Target: Saposin B-type domain-containing protein, from Bacilli bacterium (the sequence may be one domain of it).

Target sequence: MVVENALHQDCIDYLHDLNQICLECIDFSLSSLDLRLRGQLIRLLNECSNYTIFLAQAFINNSPYLKDFTSLCTKVIEDTKTECAKFSDEKTALTGQVCEETLDIIYEFLENN

Starting binder sequence: MSRELRQLIYDFVINVVFQNDLSDEQMEKMRLFLIRLQKSEDIEEAQRKIDELAERIANGEIDEFFEEEFAND

Every effect on binding described here is computed, inferred from how a structure prediction model rates the interface, and none has been measured.

## R6→K, I9→R and D24→E

**Problem:** The starting design is the current lead. R6 and I9 sit on the binder's helix 1, and D24 on helix 2. Judge the mutant carrying R6→K, I9→R and D24→E: does predicted binding to the target drop?

**Solution:** Yes, it drops sharply, and the lead stands. R6 packs on the target's L23 and I26 and forms a salt bridge with its D27; K6 keeps only the salt bridge. R9 still packs on the target's L30, as I9 does. E24 hardly reaches the target's R36, D24's salt-bridge partner, and binder M1 loses its contact with D27. A likely reason is weaker charge pairing at R36, but the three mutations cannot be separated.

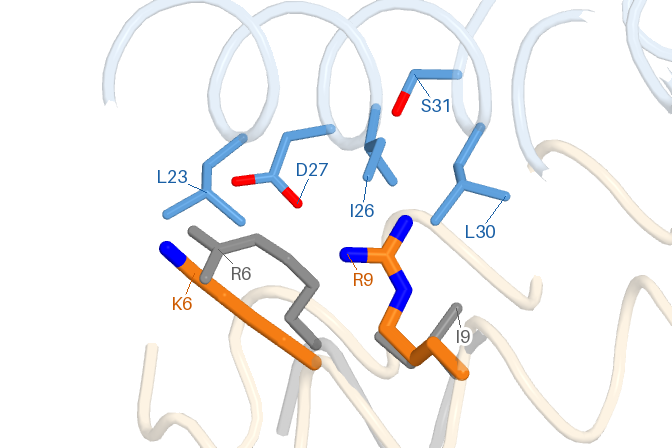
Close-up of R6→K and I9→R, with the old side chains gray, the new ones orange and the target's L23, I26, D27, L30 and S31 blue. Each close-up shows one of several predicted models, with close polar atoms joined by dashes; only those that persist from model to model count as bonds in the text.

## R6→Y, I14→Y and R31→N

**Problem:** R6 and I14 lie on helix 1, R31 on helix 2. Would the starting design, given R6→Y, I14→Y and R31→N, be expected to hold the target more firmly?

**Solution:** No, far less firmly, by prediction, so the lead is unchanged. In the lead, I14 packs on the target's R43. R31 packs on the target's S31, S32 and L33, and its side chain hydrogen-bonds to the backbone of that S31. For the mutant, the model does not settle on a reliable placement, so its new contacts cannot be read. One plausible factor is charge: both arginines are replaced by uncharged residues, and R6 loses its means of pairing with the target's D27.

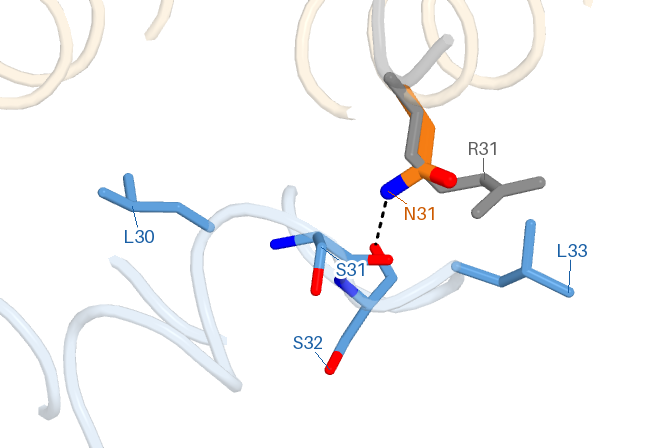
Close-up of R31→N, with the target's L30, S31, S32 and L33.

## R31→S, L37→V and Q38→M

**Problem:** All three positions are on helix 2 of the starting design. Characterise the predicted binding outcome of R31→S, L37→V and Q38→M.

**Solution:** Improved binding is predicted, and all three mutations carry forward into a new current lead. S31 gives up the arginine's packing, but its side chain hydrogen-bonds to the backbone of the target's S32. Position 37 has no steady target contact before or after. Q38 only grazes the target, whereas M38 packs on its L30 and S31. Binder V13 and M27 also gain contact with the target's L35. The greasy methionine probably suits L30 better than polar glutamine does, though the mutations came together.

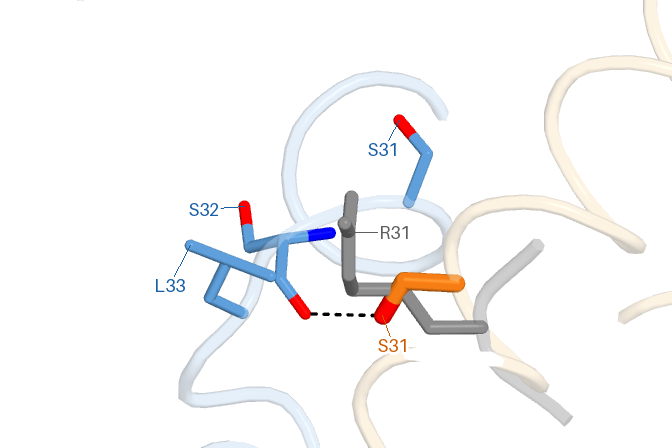
Close-up of R31→S, with the target's S31, S32 and L33.

## R6→T and S23→L

**Problem:** R6 is on helix 1, and S23 is in the loop between the helices. Is the pair R6→T and S23→L tolerated by the current lead without loss of predicted affinity?

**Solution:** No, some affinity is predicted to be lost, and the lead stays. T6 hydrogen-bonds to the target's D27 and packs on it, but no longer reaches L23 or I26. Position 23 loses its backbone hydrogen bond to the target's R36; L22's backbone bond and D24's salt bridge to R36 go too. Binder Y10 gains a hydrogen bond to the target's N46. Threonine is short and uncharged, so it cannot replace the arginine's salt bridge, which may explain part of the drop.

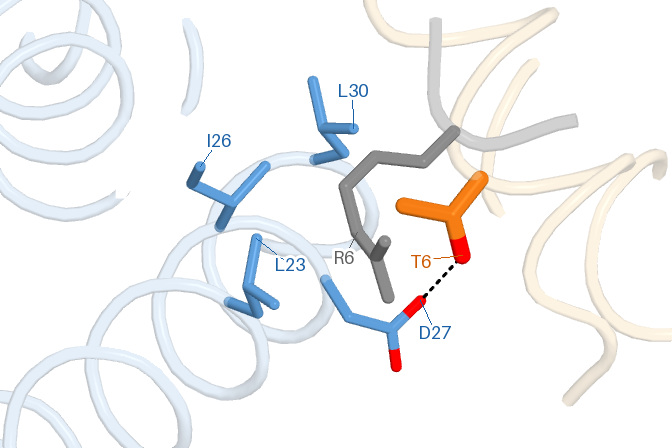
Close-up of R6→T, with the target's L23, I26, D27 and L30.

## S31→R and M38→Q

**Problem:** Both positions are on helix 2, and both mutations restore the starting residues while V37 remains. How does the pair S31→R and M38→Q change affinity for the target?

**Solution:** It probably lowers it, so S31 and M38 stay in the lead. R31 regains its packing on the target's S31, S32 and L33 and its side-chain hydrogen bond to the backbone of S31. Q38 falls back to slight contacts in place of M38's packing on L30 and S31, and binder V13 loses the target's L35. Losing a nonpolar side chain beside L30 is a reasonable suspect, but this pair alone cannot prove it.

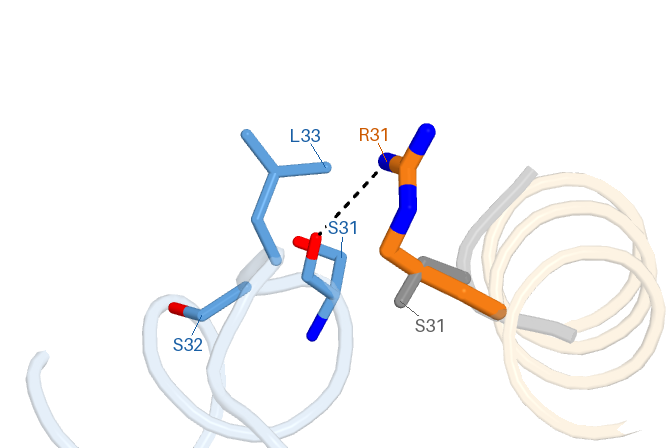
Close-up of S31→R, with the target's S31, S32 and L33.

## R6→Y, Y10→F and D24→S

**Problem:** R6 and Y10 are on helix 1, D24 at helix 2. Judge the mutant of the current lead with R6→Y, Y10→F and D24→S: does predicted binding drop?

**Solution:** Yes, by a large margin, and the lead is kept. Y6 packs on the target's I26 and D27 but loses L23 and the salt bridge. F10 keeps Y10's packing on I42 and N46. S24 replaces D24's salt bridge to R36 with a hydrogen bond. Backbone bonds from binder L22 and S23 to R36 disappear, as does V13's contact with L35. The loss of two charged partners probably contributes.

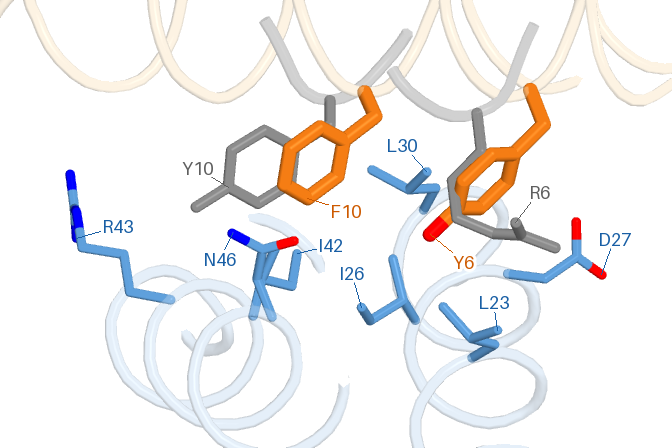
Close-up of R6→Y and Y10→F, with the target's L23, I26, D27, L30, I42, R43 and N46.

## R6→E and Y10→F

**Problem:** Both positions are on helix 1. With R6→E and Y10→F, would the current lead be expected to hold the target more firmly?

**Solution:** No, much less firmly, by prediction; the lead does not change. E6 puts a negative charge near the target's negative D27, where R6 makes a salt bridge, and it loses L23 and I26. F10 again packs on I42 and N46 as Y10 does. The backbone bond from binder S23 to R36 is lost. Repulsion between like charges at D27 is the likeliest reason.

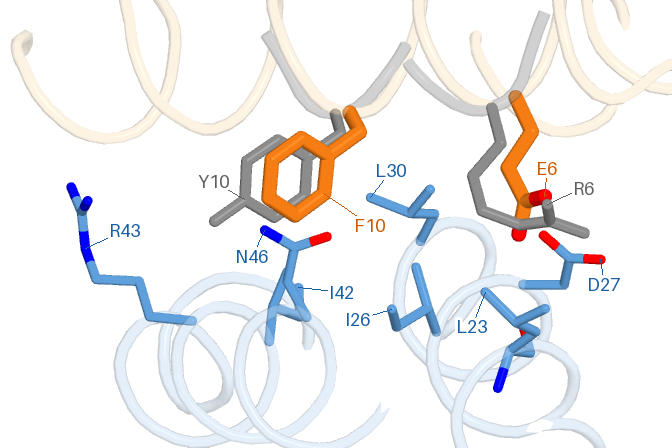
Close-up of Y10→F and R6→E, with the target's L23, I26, D27, L30, I42, R43 and N46.

## I9→L, L22→A and L34→W

**Problem:** I9 is on helix 1, L22 in the loop and L34 on helix 2. Characterise the predicted binding outcome of I9→L, L22→A and L34→W in the current lead.

**Solution:** Severely impaired binding is predicted, and the lead remains. There, I9 packs on the target's L30, L22 makes a backbone hydrogen bond to R36, and L34 just brushes L30 and L35. The mutant's placement is too uncertain to give new contacts, so they cannot explain the result. Tryptophan is much bulkier than leucine and may fit poorly, but nothing here isolates it.

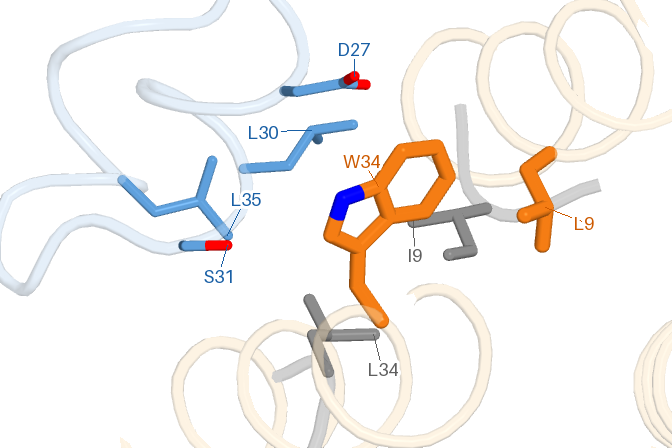
Close-up of L34→W and I9→L, with the target's D27, L30, S31 and L35.

## V13→A and I14→Y

**Problem:** These neighbours are on helix 1. Is the pair V13→A and I14→Y tolerated by the current lead without loss of predicted affinity?

**Solution:** No, a large loss is predicted, and the lead stays. V13 packs on the target's L30 and L35; A13 only skims L30. Y14 keeps I14's packing on R43 and adds a hydrogen bond to it, while binder F18 gains I42. The new contacts evidently do not compensate, perhaps because alanine offers too little nonpolar surface to L30 and L35.

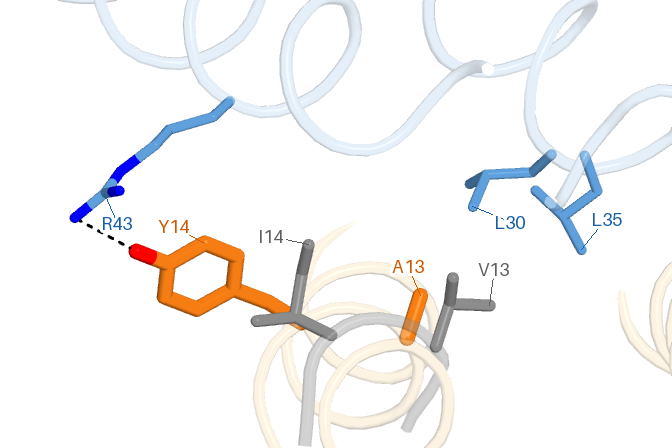
Close-up of V13→A and I14→Y, with the target's L30, L35 and R43.

## I14→L, F18→W and S31→I

**Problem:** I14 and F18 are on helix 1, S31 on helix 2. How does the combination I14→L, F18→W and S31→I change the current lead's affinity for the target?

**Solution:** It probably lowers it greatly, so none of the three is kept. L14 scarcely meets the target's R43, on which I14 packs. W18 keeps F18's contact with G39 but loses L35. I31 packs on L33 and L35 but gives up S31's hydrogen bond to the backbone of the target's S32, since an isoleucine side chain cannot form one. That loss may matter, though the blame is shared.

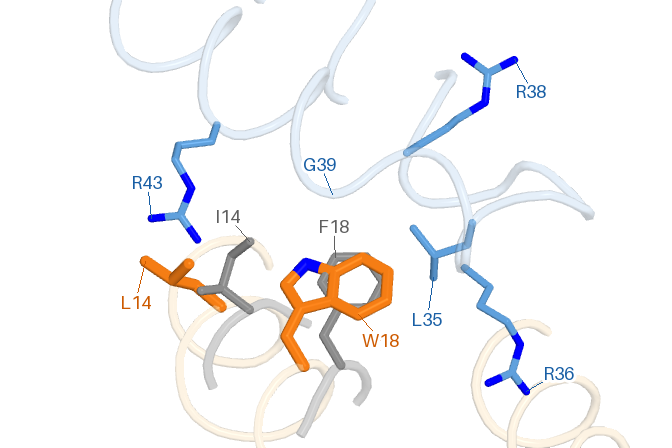
Close-up of F18→W and I14→L, with the target's L35, R36, R38, G39 and R43.

## L22→A and M27→V

**Problem:** L22 is in the loop and M27 on helix 2. Judge the mutant of the current lead with L22→A and M27→V: does predicted binding drop?

**Solution:** Yes, steeply, and the lead holds its place. A22 retains the backbone hydrogen bond to the target's R36. V27 still packs on R36 but loses M27's contact with L35, plausibly because valine is shorter. That change looks small beside the predicted drop, which the contacts do not fully explain.

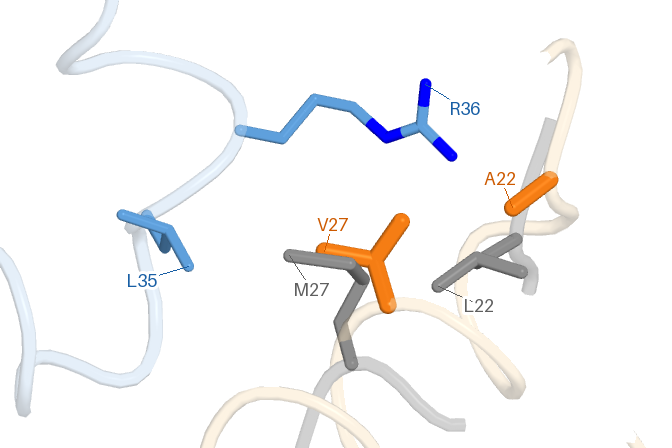
Close-up of M27→V and L22→A, with the target's L35 and R36.

## Y10→V and I35→T

**Problem:** Y10 is on helix 1 and I35 on helix 2. With Y10→V and I35→T, would the current lead be expected to hold the target more firmly?

**Solution:** Yes, more firmly, by prediction; both mutations join the new current lead. V10 keeps Y10's packing on the target's N46 but drops I42, and T35 packs on the target's S31 as I35 does. Binder S31 adds a hydrogen bond to the backbone of the target's S31, and M38 adds D27. Against that, V13 loses L35, and L22 and S23 lose their backbone bonds to R36. With gains and losses so mixed, the contacts give no clear reason.

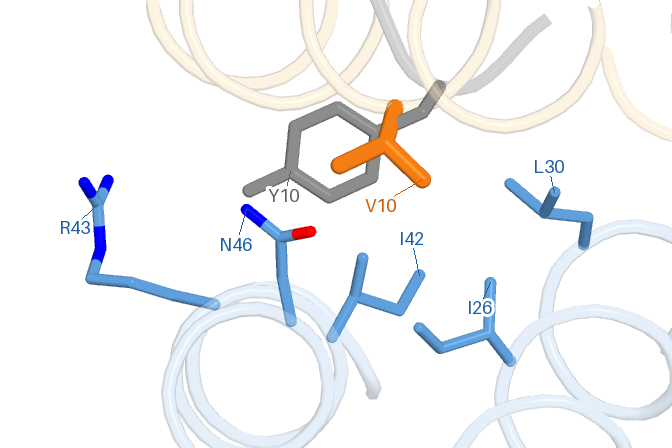
Close-up of Y10→V, with the target's I26, L30, I42, R43 and N46.

## F18→L, D24→K and M38→R

**Problem:** F18 is on helix 1; D24 and M38 are on helix 2. Characterise the predicted binding outcome of F18→L, D24→K and M38→R in the current lead.

**Solution:** Strongly impaired binding is predicted, and the lead is unaltered. F18 packs on the target's L35, R36 and G39; L18 keeps only G39. K24 sets a positive charge near the positive R36, where D24 forms a salt bridge. R38 still packs on D27 and L30, as M38 does, but binder V13 loses L30. Charge repulsion at R36 is a likely contributor.

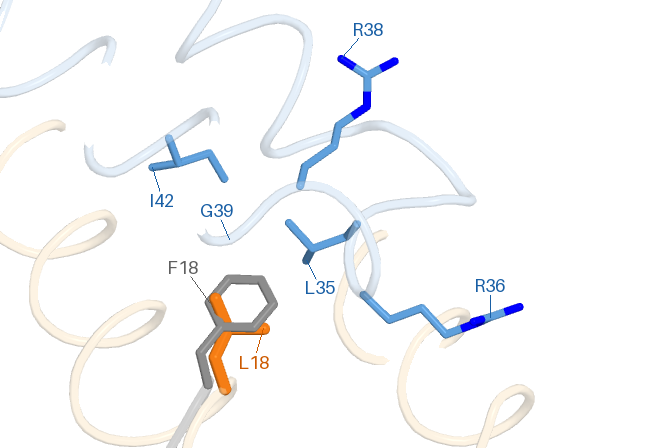
Close-up of F18→L, with the target's L35, R36, R38, G39 and I42.

## I9→A and F18→L

**Problem:** Both positions are on helix 1. Is the pair I9→A and F18→L tolerated by the current lead without loss of predicted affinity?

**Solution:** Yes, tolerated, with predicted affinity about unchanged; the lead keeps I9 and F18. A9 makes only slight contact with the target's L30, on which I9 packs. L18 keeps R36 but loses L35 and G39. The backbone of binder L22 regains its hydrogen bond to R36, which may offset some of the lost packing.

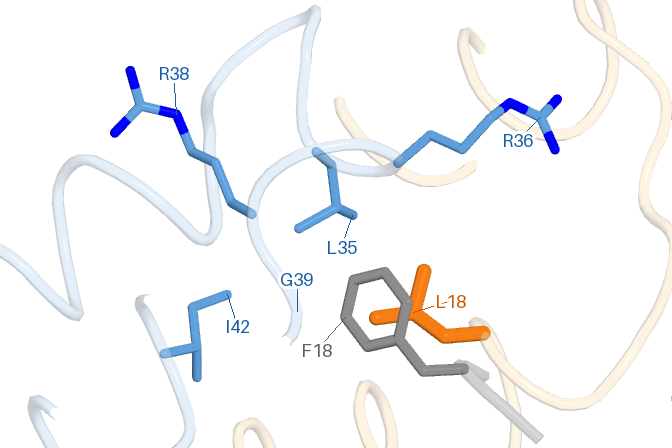
Close-up of F18→L, with the target's L35, R36, R38, G39 and I42.

## Q7→R and T35→E

**Problem:** Q7 is on helix 1 and T35 on helix 2. How does the pair Q7→R and T35→E change the current lead's affinity for the target?

**Solution:** It probably leaves it about the same, and the lead is retained. Q7 has only a slight contact with the target's N46, and R7 has no steady one. E35 packs on the target's S31 just as T35 does. With so little altered at the interface, a near-neutral result is unsurprising.

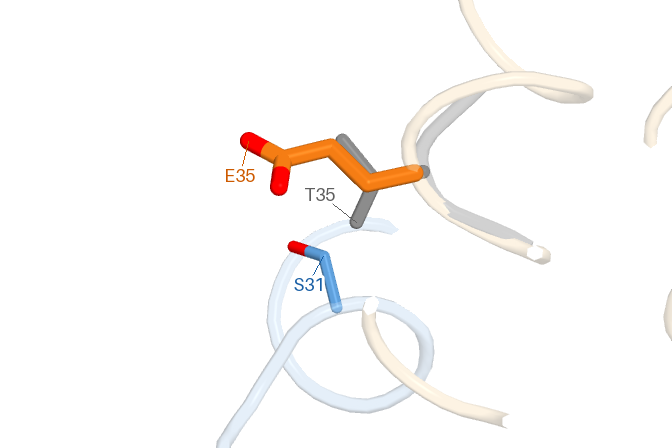
Close-up of T35→E, with the target's S31.

## S31→R and T35→I

**Problem:** Both positions are on helix 2, and both mutations restore starting residues, now beside V10, V37 and M38. Judge this mutant of the current lead: does predicted binding drop?

**Solution:** No, it climbs, and both mutations are carried into the lead. S31 packs on the target's L35 and hydrogen-bonds to the backbone of S31 and S32. R31 keeps the bond to S31's backbone and packs on S31, S32, L33 and L35. I35 packs on the target's S31, as T35 does. The backbones of binder L22 and S23 regain their hydrogen bonds to R36. The larger arginine probably helps by covering more of the target.

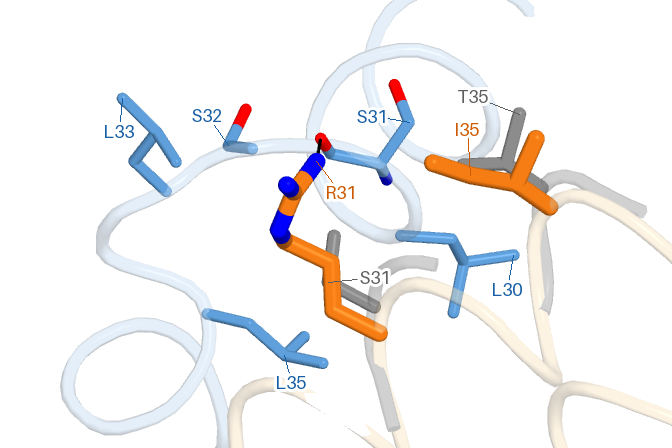
Close-up of S31→R and T35→I, with the target's L30, S31, S32, L33 and L35.

## The best design overall

This last mutant is the best of the run, predicted to bind far better than the start. It differs from the start by Y10→V, L37→V and Q38→M.

Final binder sequence: MSRELRQLIVDFVINVVFQNDLSDEQMEKMRLFLIRVMKSEDIEEAQRKIDELAERIANGEIDEFFEEEFAND

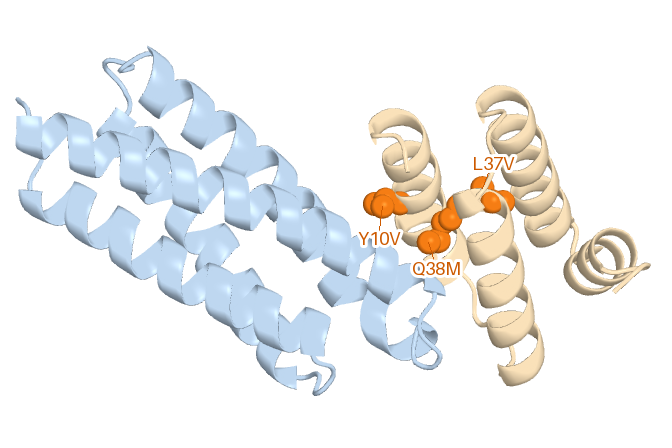
The whole final complex, with the target pale blue, the binder pale orange and the side chains that differ from the start shown as orange spheres.

## What this target wants from a binder

**Problem:** Which binder positions carry the interface, what does each need, and what is best avoided?

**Solution:** The predictions favor a positive arginine at position 6, facing the target's D27, L23 and I26, and a negative aspartate at 24, facing R36. Every mutant altering either is predicted to be worse, although other mutations always came along. Like charges at these sites are especially suspect.

Between them, the predictions favor nonpolar side chains: V13 against L30, I14 against R43 and M27 against R36. Shrinking V13 or M27, or replacing I14, occurs only in mutants predicted to be far worse. L22→A shares that record, so L22 is best left alone. Position 18 is less strict, since F18→L is tolerated alongside I9→A.

On helix 2, methionine at 38 is favored beside L30 and D27; both replacements coincide with predicted losses. Position 31 accepts serine or arginine, with arginine in the best design, while asparagine and isoleucine appear only in poor combinations. Position 35 is permissive: isoleucine, threonine and glutamate all pack on the target's S31. Valine at 10 is present in the best design, but its own contribution is never isolated.